# Substitutions in a minibinder against a peptidase A2 domain-containing protein

The target is a peptidase A2 domain-containing protein from Cyanophyceae.

Target sequence: MGEVRVTVKLINATDEKLINRGLLNPNLLRVYETQALVDTGATHAVIPMNIVQLLGLKISGQQIAEFADSRQEVVGLTSSVIIQIEGLDTIQTALVTGSEVLIGQTVLEDLNLLVDCRGERLTLNSKTS

Starting binder sequence: EFEFDDDEEDFVKEAFDYLMDYYNFLKKKGDPKDEEPMKELKEQMQKLIEWFERKNEKKKKKQ

Here is the predicted structure of the unmutated complex.
């Protein structure tokens, strides 16, 4: 299977907000770096519970997820997380499920990235420029 | 700056609760390296308590 994986840096956006307001020391910013699977069949980013907990993200909502086999699952939604890929940043909420970080269409579209399955990498979409 | 306008009470309450949760997260972990961060979190929480005390004193005088 020609999987596309990319190094991502996940940053607790609430920590950063409080740091910017002078309420939290910058050295307390919670960050996690990992390999994420790029899944063009997924709309939303996915972060496993153990990583959500390490980052101190809050679970502030519920969403019904529907999978290809018509199975439905109620999953949590994170508080805002900054997802950084190759120096590009996007702020997302993510579904709390699974065993690895997934990057879906909302991240790819916001960062203007294309999936190159043959090269097993992400490339910048320069089509509109 | 951590100084807040009187109409920011809800934000200050939310920030206090967040800092308390972060403090408790570190306390539960029990890592000795977190002793100084925990002290810093307590100091920040104390500043917010003092802000509430000043606001409450202002409210009493308005009676």
């Amino acid at each position: 299977m020609g999987e596309v994986r990319v190094t991502v840096k996940l940053i607790n956006a609430t920590d950063e907000k409080l740091i910017n307001r002078g309420l939290l020391n910058p050295n307390l910013l919670r960050v996690y770096e990992t390999q994420a699977l790029v899944d063009t069949g997924a709309t939303h980013a996915v972060i496993p519970m153990n990583i959500v907990q390490l980052l101190g993200l809050k679970i502030s909502g519920q969403q019904i997820a529907e999978f290809a086999d018509s199975r439905q699952e109620v999953v949590g939604l994170t508080s805002s997380v900054i997802i950084q890929i190759e120096g590009l940043d996007t702020i997302q909420t993510a579904l709390v499920t699974g065993s690895e970080v997934l990057i879906g269409q909302t991240v790819l579209e916001d960062l203007n990235l294309l999936v190159d399955c043959r090269g097993e990498r992400l490339t910048l979409n320069s089509k509109t420029s | 700056e951590f100084e807040f306008d009187d109409d920011e009470e809800d934000f200050v309450k939310e920030a206090f609760d967040y800092l308390m949760d972060y403090y408790n997260f570190l306390k539960k972990k029990g890592d000795p390296k977190d002793e100084e961060p925990m002290k810093e979190l307590k100091e920040q929480m104390q500043k917010l308590i003092e802000w509430f005390e000043r606001k409450n004193e202002k409210k009493k005088k308005k009676q």

All structures and binding effects here are computational predictions, and none has been measured in an experiment.

1. With F to V at position 4, the binder is predicted to grip the target about as well as before. In the binder's opening loop, F4 rests against target L23, whereas the smaller valine only grazes target R21. Binder F2 takes up contact with L23, which may compensate. The starting design stays.

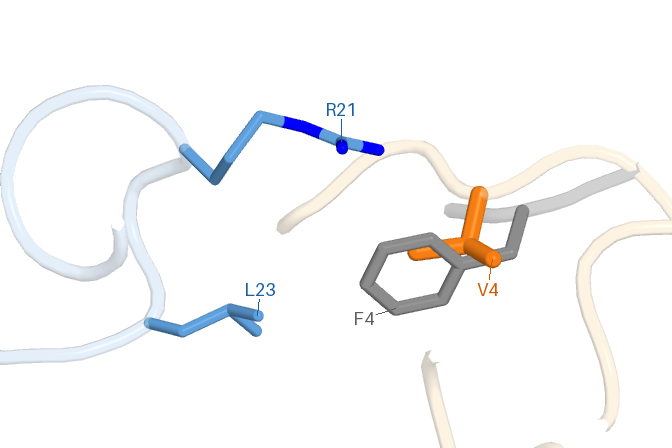
F to V at position 4 near target R21 and L23, with the old side chain gray, the new one orange and target residues blue. Only one of the repeated predictions is pictured each time, with dashes for its possible hydrogen bonds; the description keeps to bonds found in a majority of the models.

2. For predicted binding, Y to W at position 22 is beneficial. This helix 1 tyrosine lies against target L24, L28 and R30 and hydrogen-bonds to the L28 backbone. Tryptophan gives up that bond but keeps the packing and also reaches target D15, so its broader ring probably covers the patch better. This becomes the best design so far.

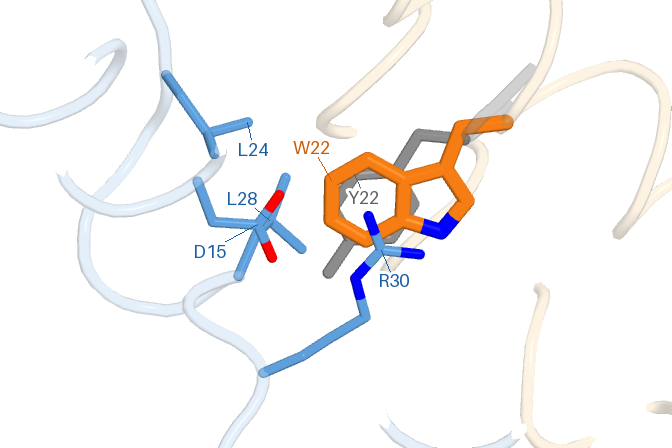
Y to W at position 22, with target D15, L24, L28 and R30.

3. Y to N at position 18 yields a far looser binder in the prediction. From helix 1, Y18 hydrogen-bonds to target N12, D15 and R30 while leaning on target T14 and L18. Asparagine keeps only the bond to R30, apparently being too short to span the site. Y18 stays.

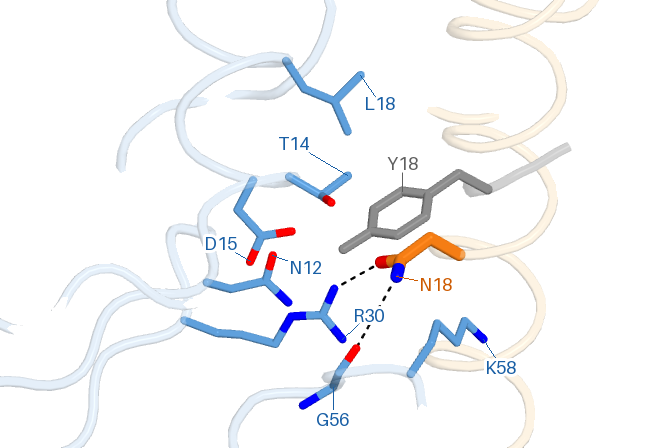
Y to N at position 18, with target N12, T14, D15, L18 and R30.

4. Under Y to E at position 18, the interface is expected to become much weaker. Glutamate touches and hydrogen-bonds to target T14 but loses the tyrosine's other partners. A salt bridge gained between binder D21 and target K58 seems unable to make up for this, and the substitution is dropped.

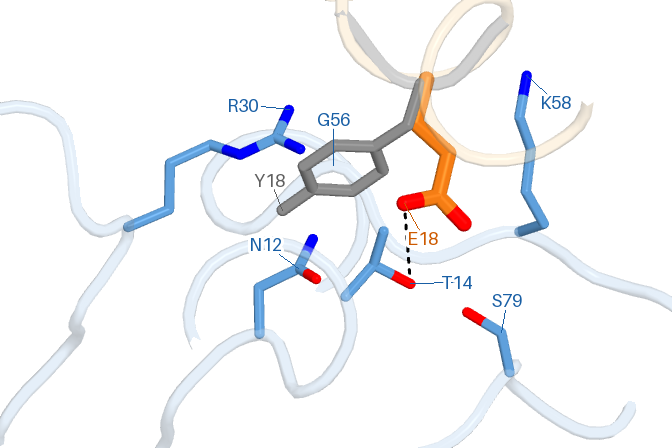
Y to E at position 18, with the old binder laid onto the new pose near target N12, T14, R30 and K58.

5. L to I at position 41 is predicted to impair binding. In helix 2, L41 sits against target L28, which isoleucine hardly reaches, and binder Q44 also loses its hydrogen bond to the target L23 backbone. Both side chains are hydrophobic and equal in size, so the position of the branch probably matters. Leucine is retained.

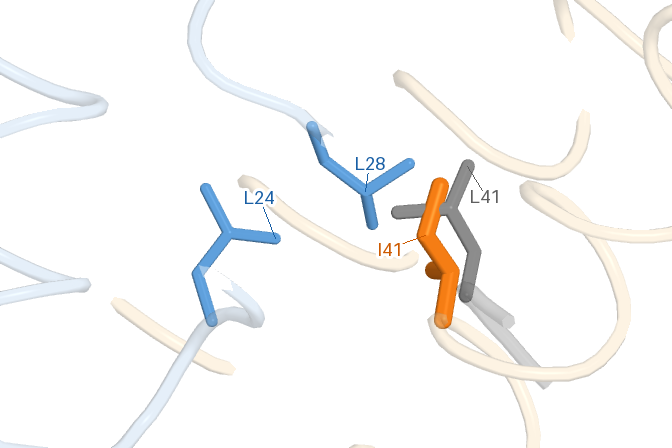
L to I at position 41, with target L24 and L28.

6. With E to R at position 40, the modelled binder grips the target less well. Arginine preserves this helix 2 position's contact with target L28 but loses the hydrogen bond to target N25. The lost bond, the reversed charge or the longer side chain could be responsible. E40 stays.

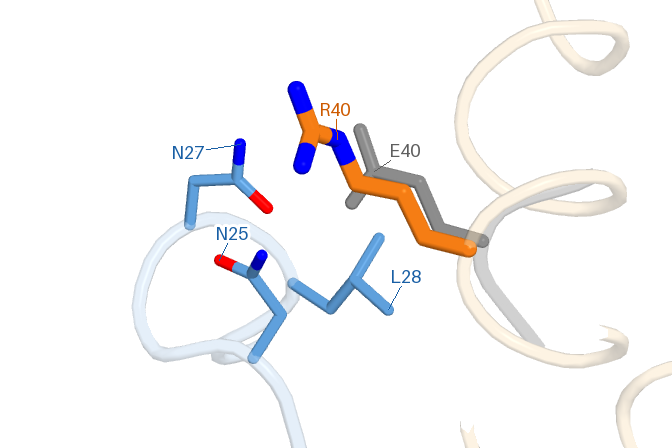
E to R at position 40, with target N25, N27 and L28.

7. For computed binding, Q to K at position 44 is helpful. This helix 2 residue still lies along target L23 and L24, but its hydrogen bond moves from the backbone of target L23 to that of G22. Lysine plausibly suits this loop because its hydrocarbon stem can cover the leucines while its amine reaches a carbonyl. K44 joins W22 in the best design so far.

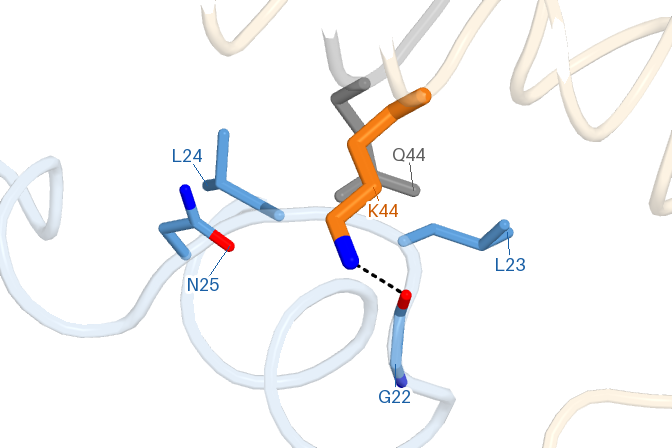
Q to K at position 44, with target G22, L23 and L24.

8. E to L at position 40 yields a binder predicted to be on a par with the best design so far. Glutamate, which now hydrogen-bonds to target N25 and N27, gives way to a leucine resting against target N25 and L28. Packing can apparently replace those bonds, so their absence alone is unlikely to explain arginine's result. Leucine is not adopted.

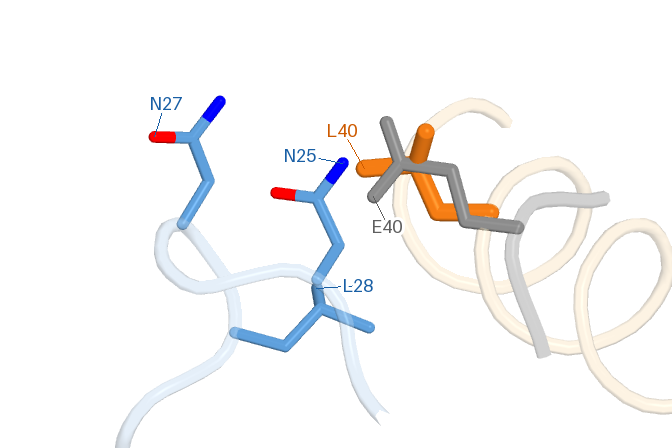
E to L at position 40, with target N25, N27 and L28.

9. Under Y to W at position 18, the modelled interface becomes far weaker. Tryptophan contacts target N12, T14, L18 and K58 and hydrogen-bonds to target D15, but the bonds to target N12 and R30 disappear. The likely missing piece is tyrosine's hydroxyl, which both donates and accepts hydrogen bonds, whereas the indole NH only donates. Y18 is kept.

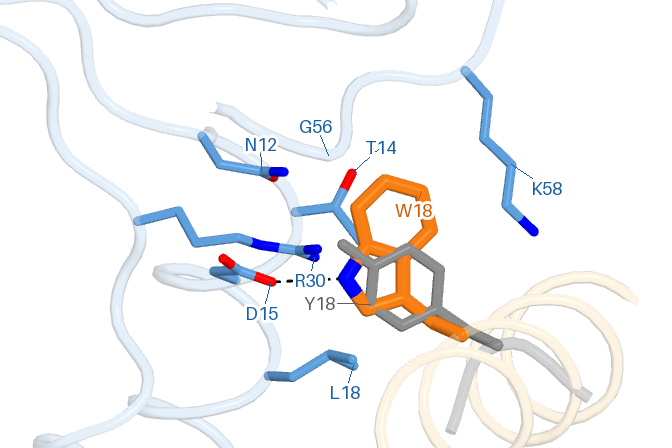
Y to W at position 18, with target N12, T14, D15, L18, R30 and K58.

10. W to N at position 22 is expected to impair binding severely. Asparagine only brushes target D15 and R30 and no longer meets target L24 or L28. This supports the idea that the patch needs a broad ring, and W22 remains.

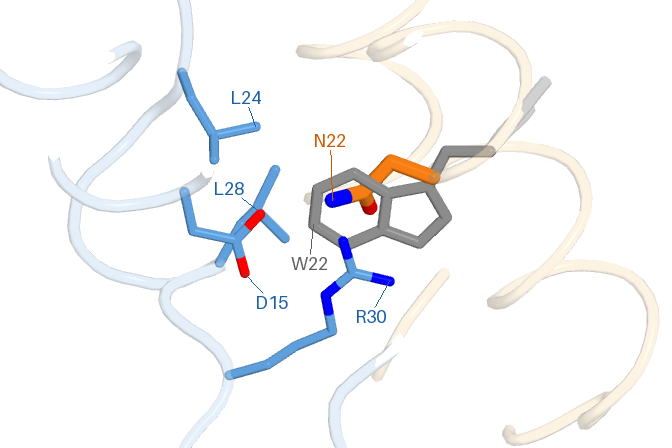
W to N at position 22, with target D15, L24, L28 and R30.

11. With A to L at position 15, the predicted grip is far worse. The helix 1 alanine makes only glancing contact with target L18 and L23, and the variant cannot be placed reliably on the target. Leucine may crowd a tight space, though there are no new contacts to confirm it. A15 stays.

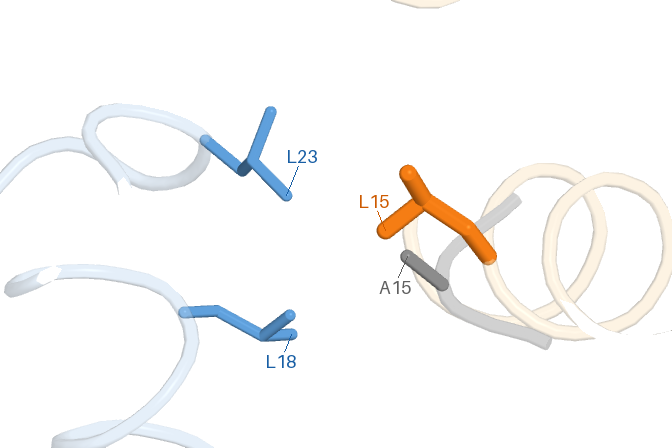
A to L at position 15, with target L18 and L23.

12. For predicted binding, Y to D at position 18 is very harmful. The new aspartate and binder D21 both form salt bridges with target K58, but the tyrosine's hydrogen bonds and ring packing are gone. Charge pairing appears a poor replacement for them, and the substitution is dropped.

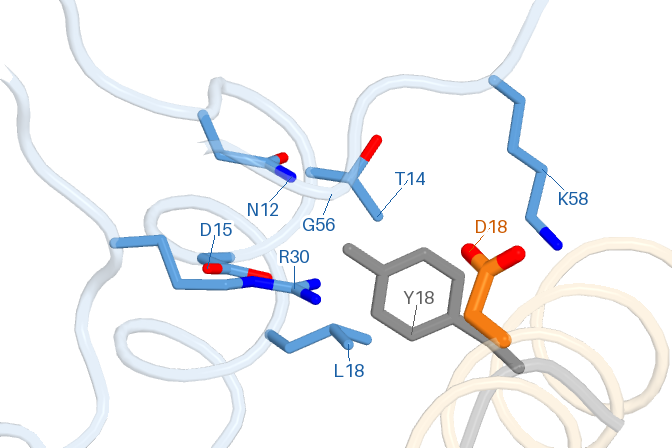
Y to D at position 18, with target N12, D15, R30 and K58.

13. E to N at position 3, E to Q at position 40 and L to I at position 48 together yield a tighter predicted binder. Loop position 3 has no lasting target contact in either form. Q40 keeps the hydrogen bonds to target N25 and N27, and I48 in helix 2 meets target L23 as leucine does. These contacts do not explain the gain, and no single substitution can take the credit. All three are carried forward.

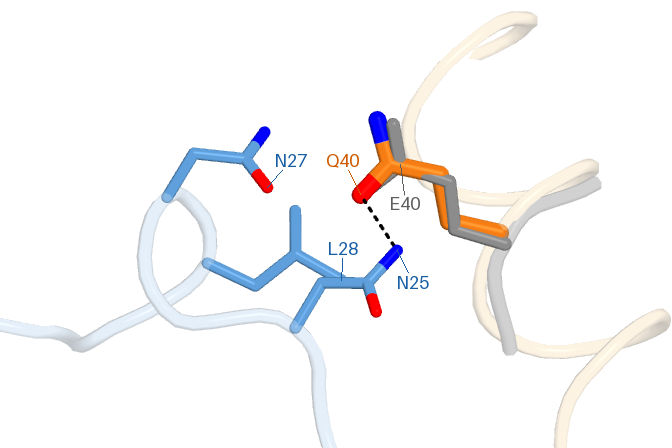
E to Q at position 40, with target N25, N27 and L28.

14. Under E to D at position 8, the interface is expected to be neither stronger nor weaker. Either acid forms a salt bridge from helix 1 to target R21, suggesting that the pairing tolerates a shorter side chain. E8 is retained.

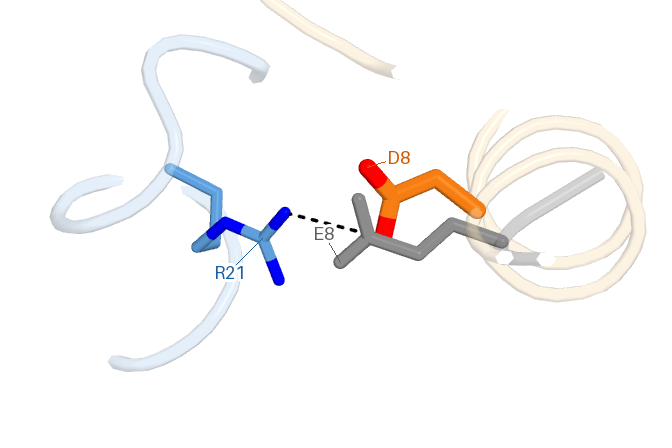
E to D at position 8, with target R21.

15. E to D at position 1, F to L at position 2 and F to L at position 4 together make little difference to predicted binding. Position 1 forms no stable target contact either way. Both loop leucines still meet target L23, although position 4 loses target R21, so hydrophobic bulk without a ring seems sufficient. None is adopted.

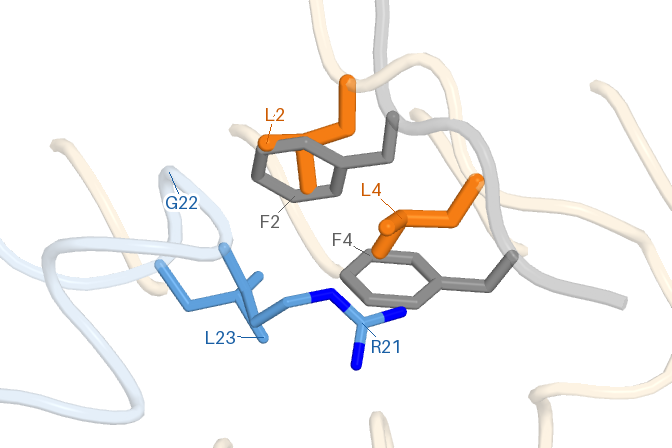
F to L at positions 2 and 4, with target R21, G22 and L23.

16. With F to L at position 2, L to R at position 19 and K to P at position 44, the binder is predicted to grip far worse. No dependable bound arrangement emerges. Arginine may bring a charge into greasy surroundings, since L19 in helix 1 skims target L18, L23 and L24. Proline may distort helix 2 and cannot make lysine's bond to target G22. The position 2 substitution, beside target L23, is tolerated in trial 15 and so is less suspect, but none is isolated here. All are discarded.

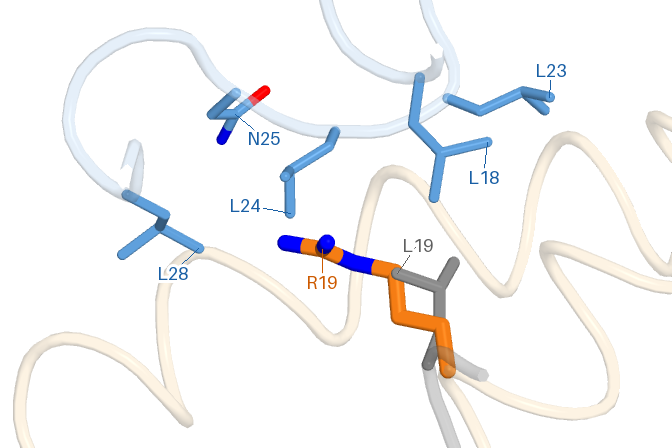
L to R at position 19, with the variant laid onto the earlier design's pose near target L18, L23 and L24.

17. For modelled binding, L to A at position 41 is highly damaging. L41 presses against target L28, and with alanine the binder finds no convincing placement. Together with trial 5, this suggests that both leucine's reach and its shape matter. L41 stays.

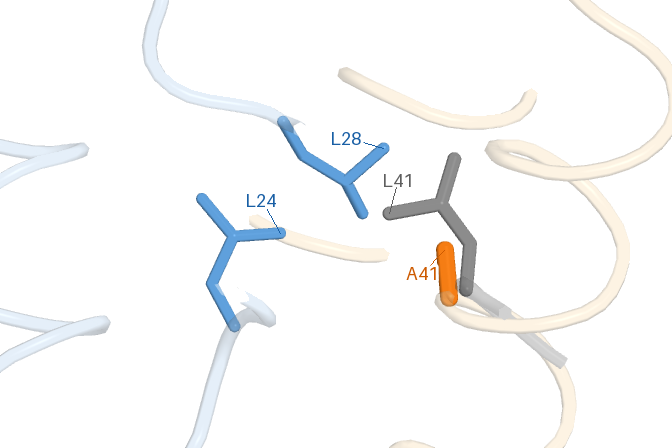
L to A at position 41, with target L24 and L28.

18. P to A at position 37 yields a binder computed to be roughly equivalent to the best design so far. The helix 2 proline rests on target L28, which alanine scarcely meets, so this contact seems to contribute little. P37 remains.

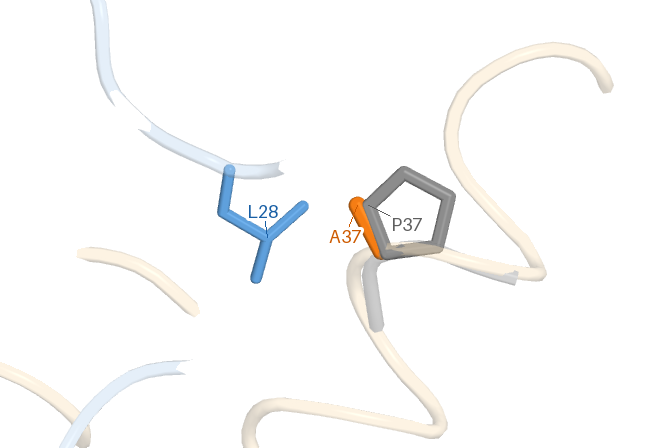
P to A at position 37, with target L28.

19. Under I to V at position 48, the predicted interface is about as strong as before. The shorter valine gives up most of the contact with target L23, perhaps cheaply because other binder residues also surround that leucine. I48 is kept.

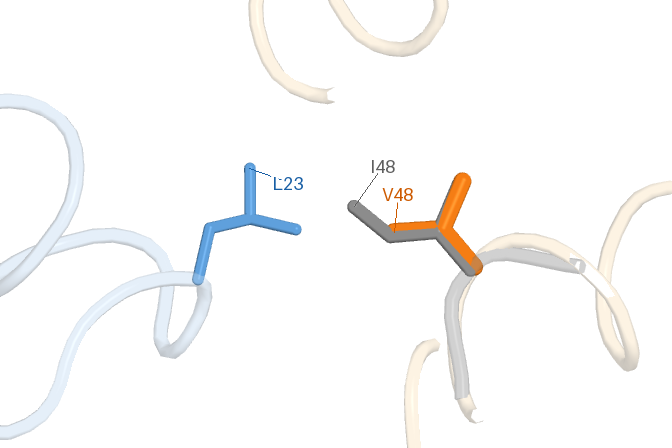
I to V at position 48, with target L23.

The best design overall comes from trial 13 and is predicted to bind far better than the start, with a confidently modelled interface. It carries E to N at position 3, Y to W at position 22, E to Q at position 40, Q to K at position 44 and L to I at position 48.

Final binder sequence: EFNFDDDEEDFVKEAFDYLMDWYNFLKKKGDPKDEEPMKQLKEKMQKIIEWFERKNEKKKKKQ

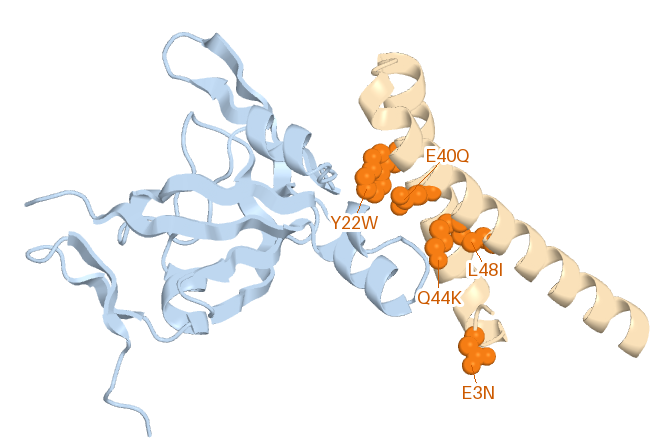
The final complex, with the target pale blue, the binder pale orange and side chains that differ from the start as orange spheres.

Against this target, the predictions favor a binder built around Y18, W22 and L41. Position 18 needs tyrosine, which combines ring packing with hydrogen bonds to target N12, D15 and R30. Position 22 does best with a large aromatic across target D15, L24, L28 and R30, and position 41 with leucine against target L28. At position 44, lysine reaching the target G22 backbone is favored over glutamine.

Other binder positions allow more choice: either acid at 8 for target R21, hydrophobic residues at 2, 4 and 48 around target L23, proline or alanine at 37, and glutamine, glutamate or leucine at 40. The predictions argue against replacing Y18, shrinking positions 22 or 41, and placing isoleucine at 41, leucine at 15 or arginine at 40. Arginine at 19 and proline at 44 also deserve caution, although they are tried only in combination.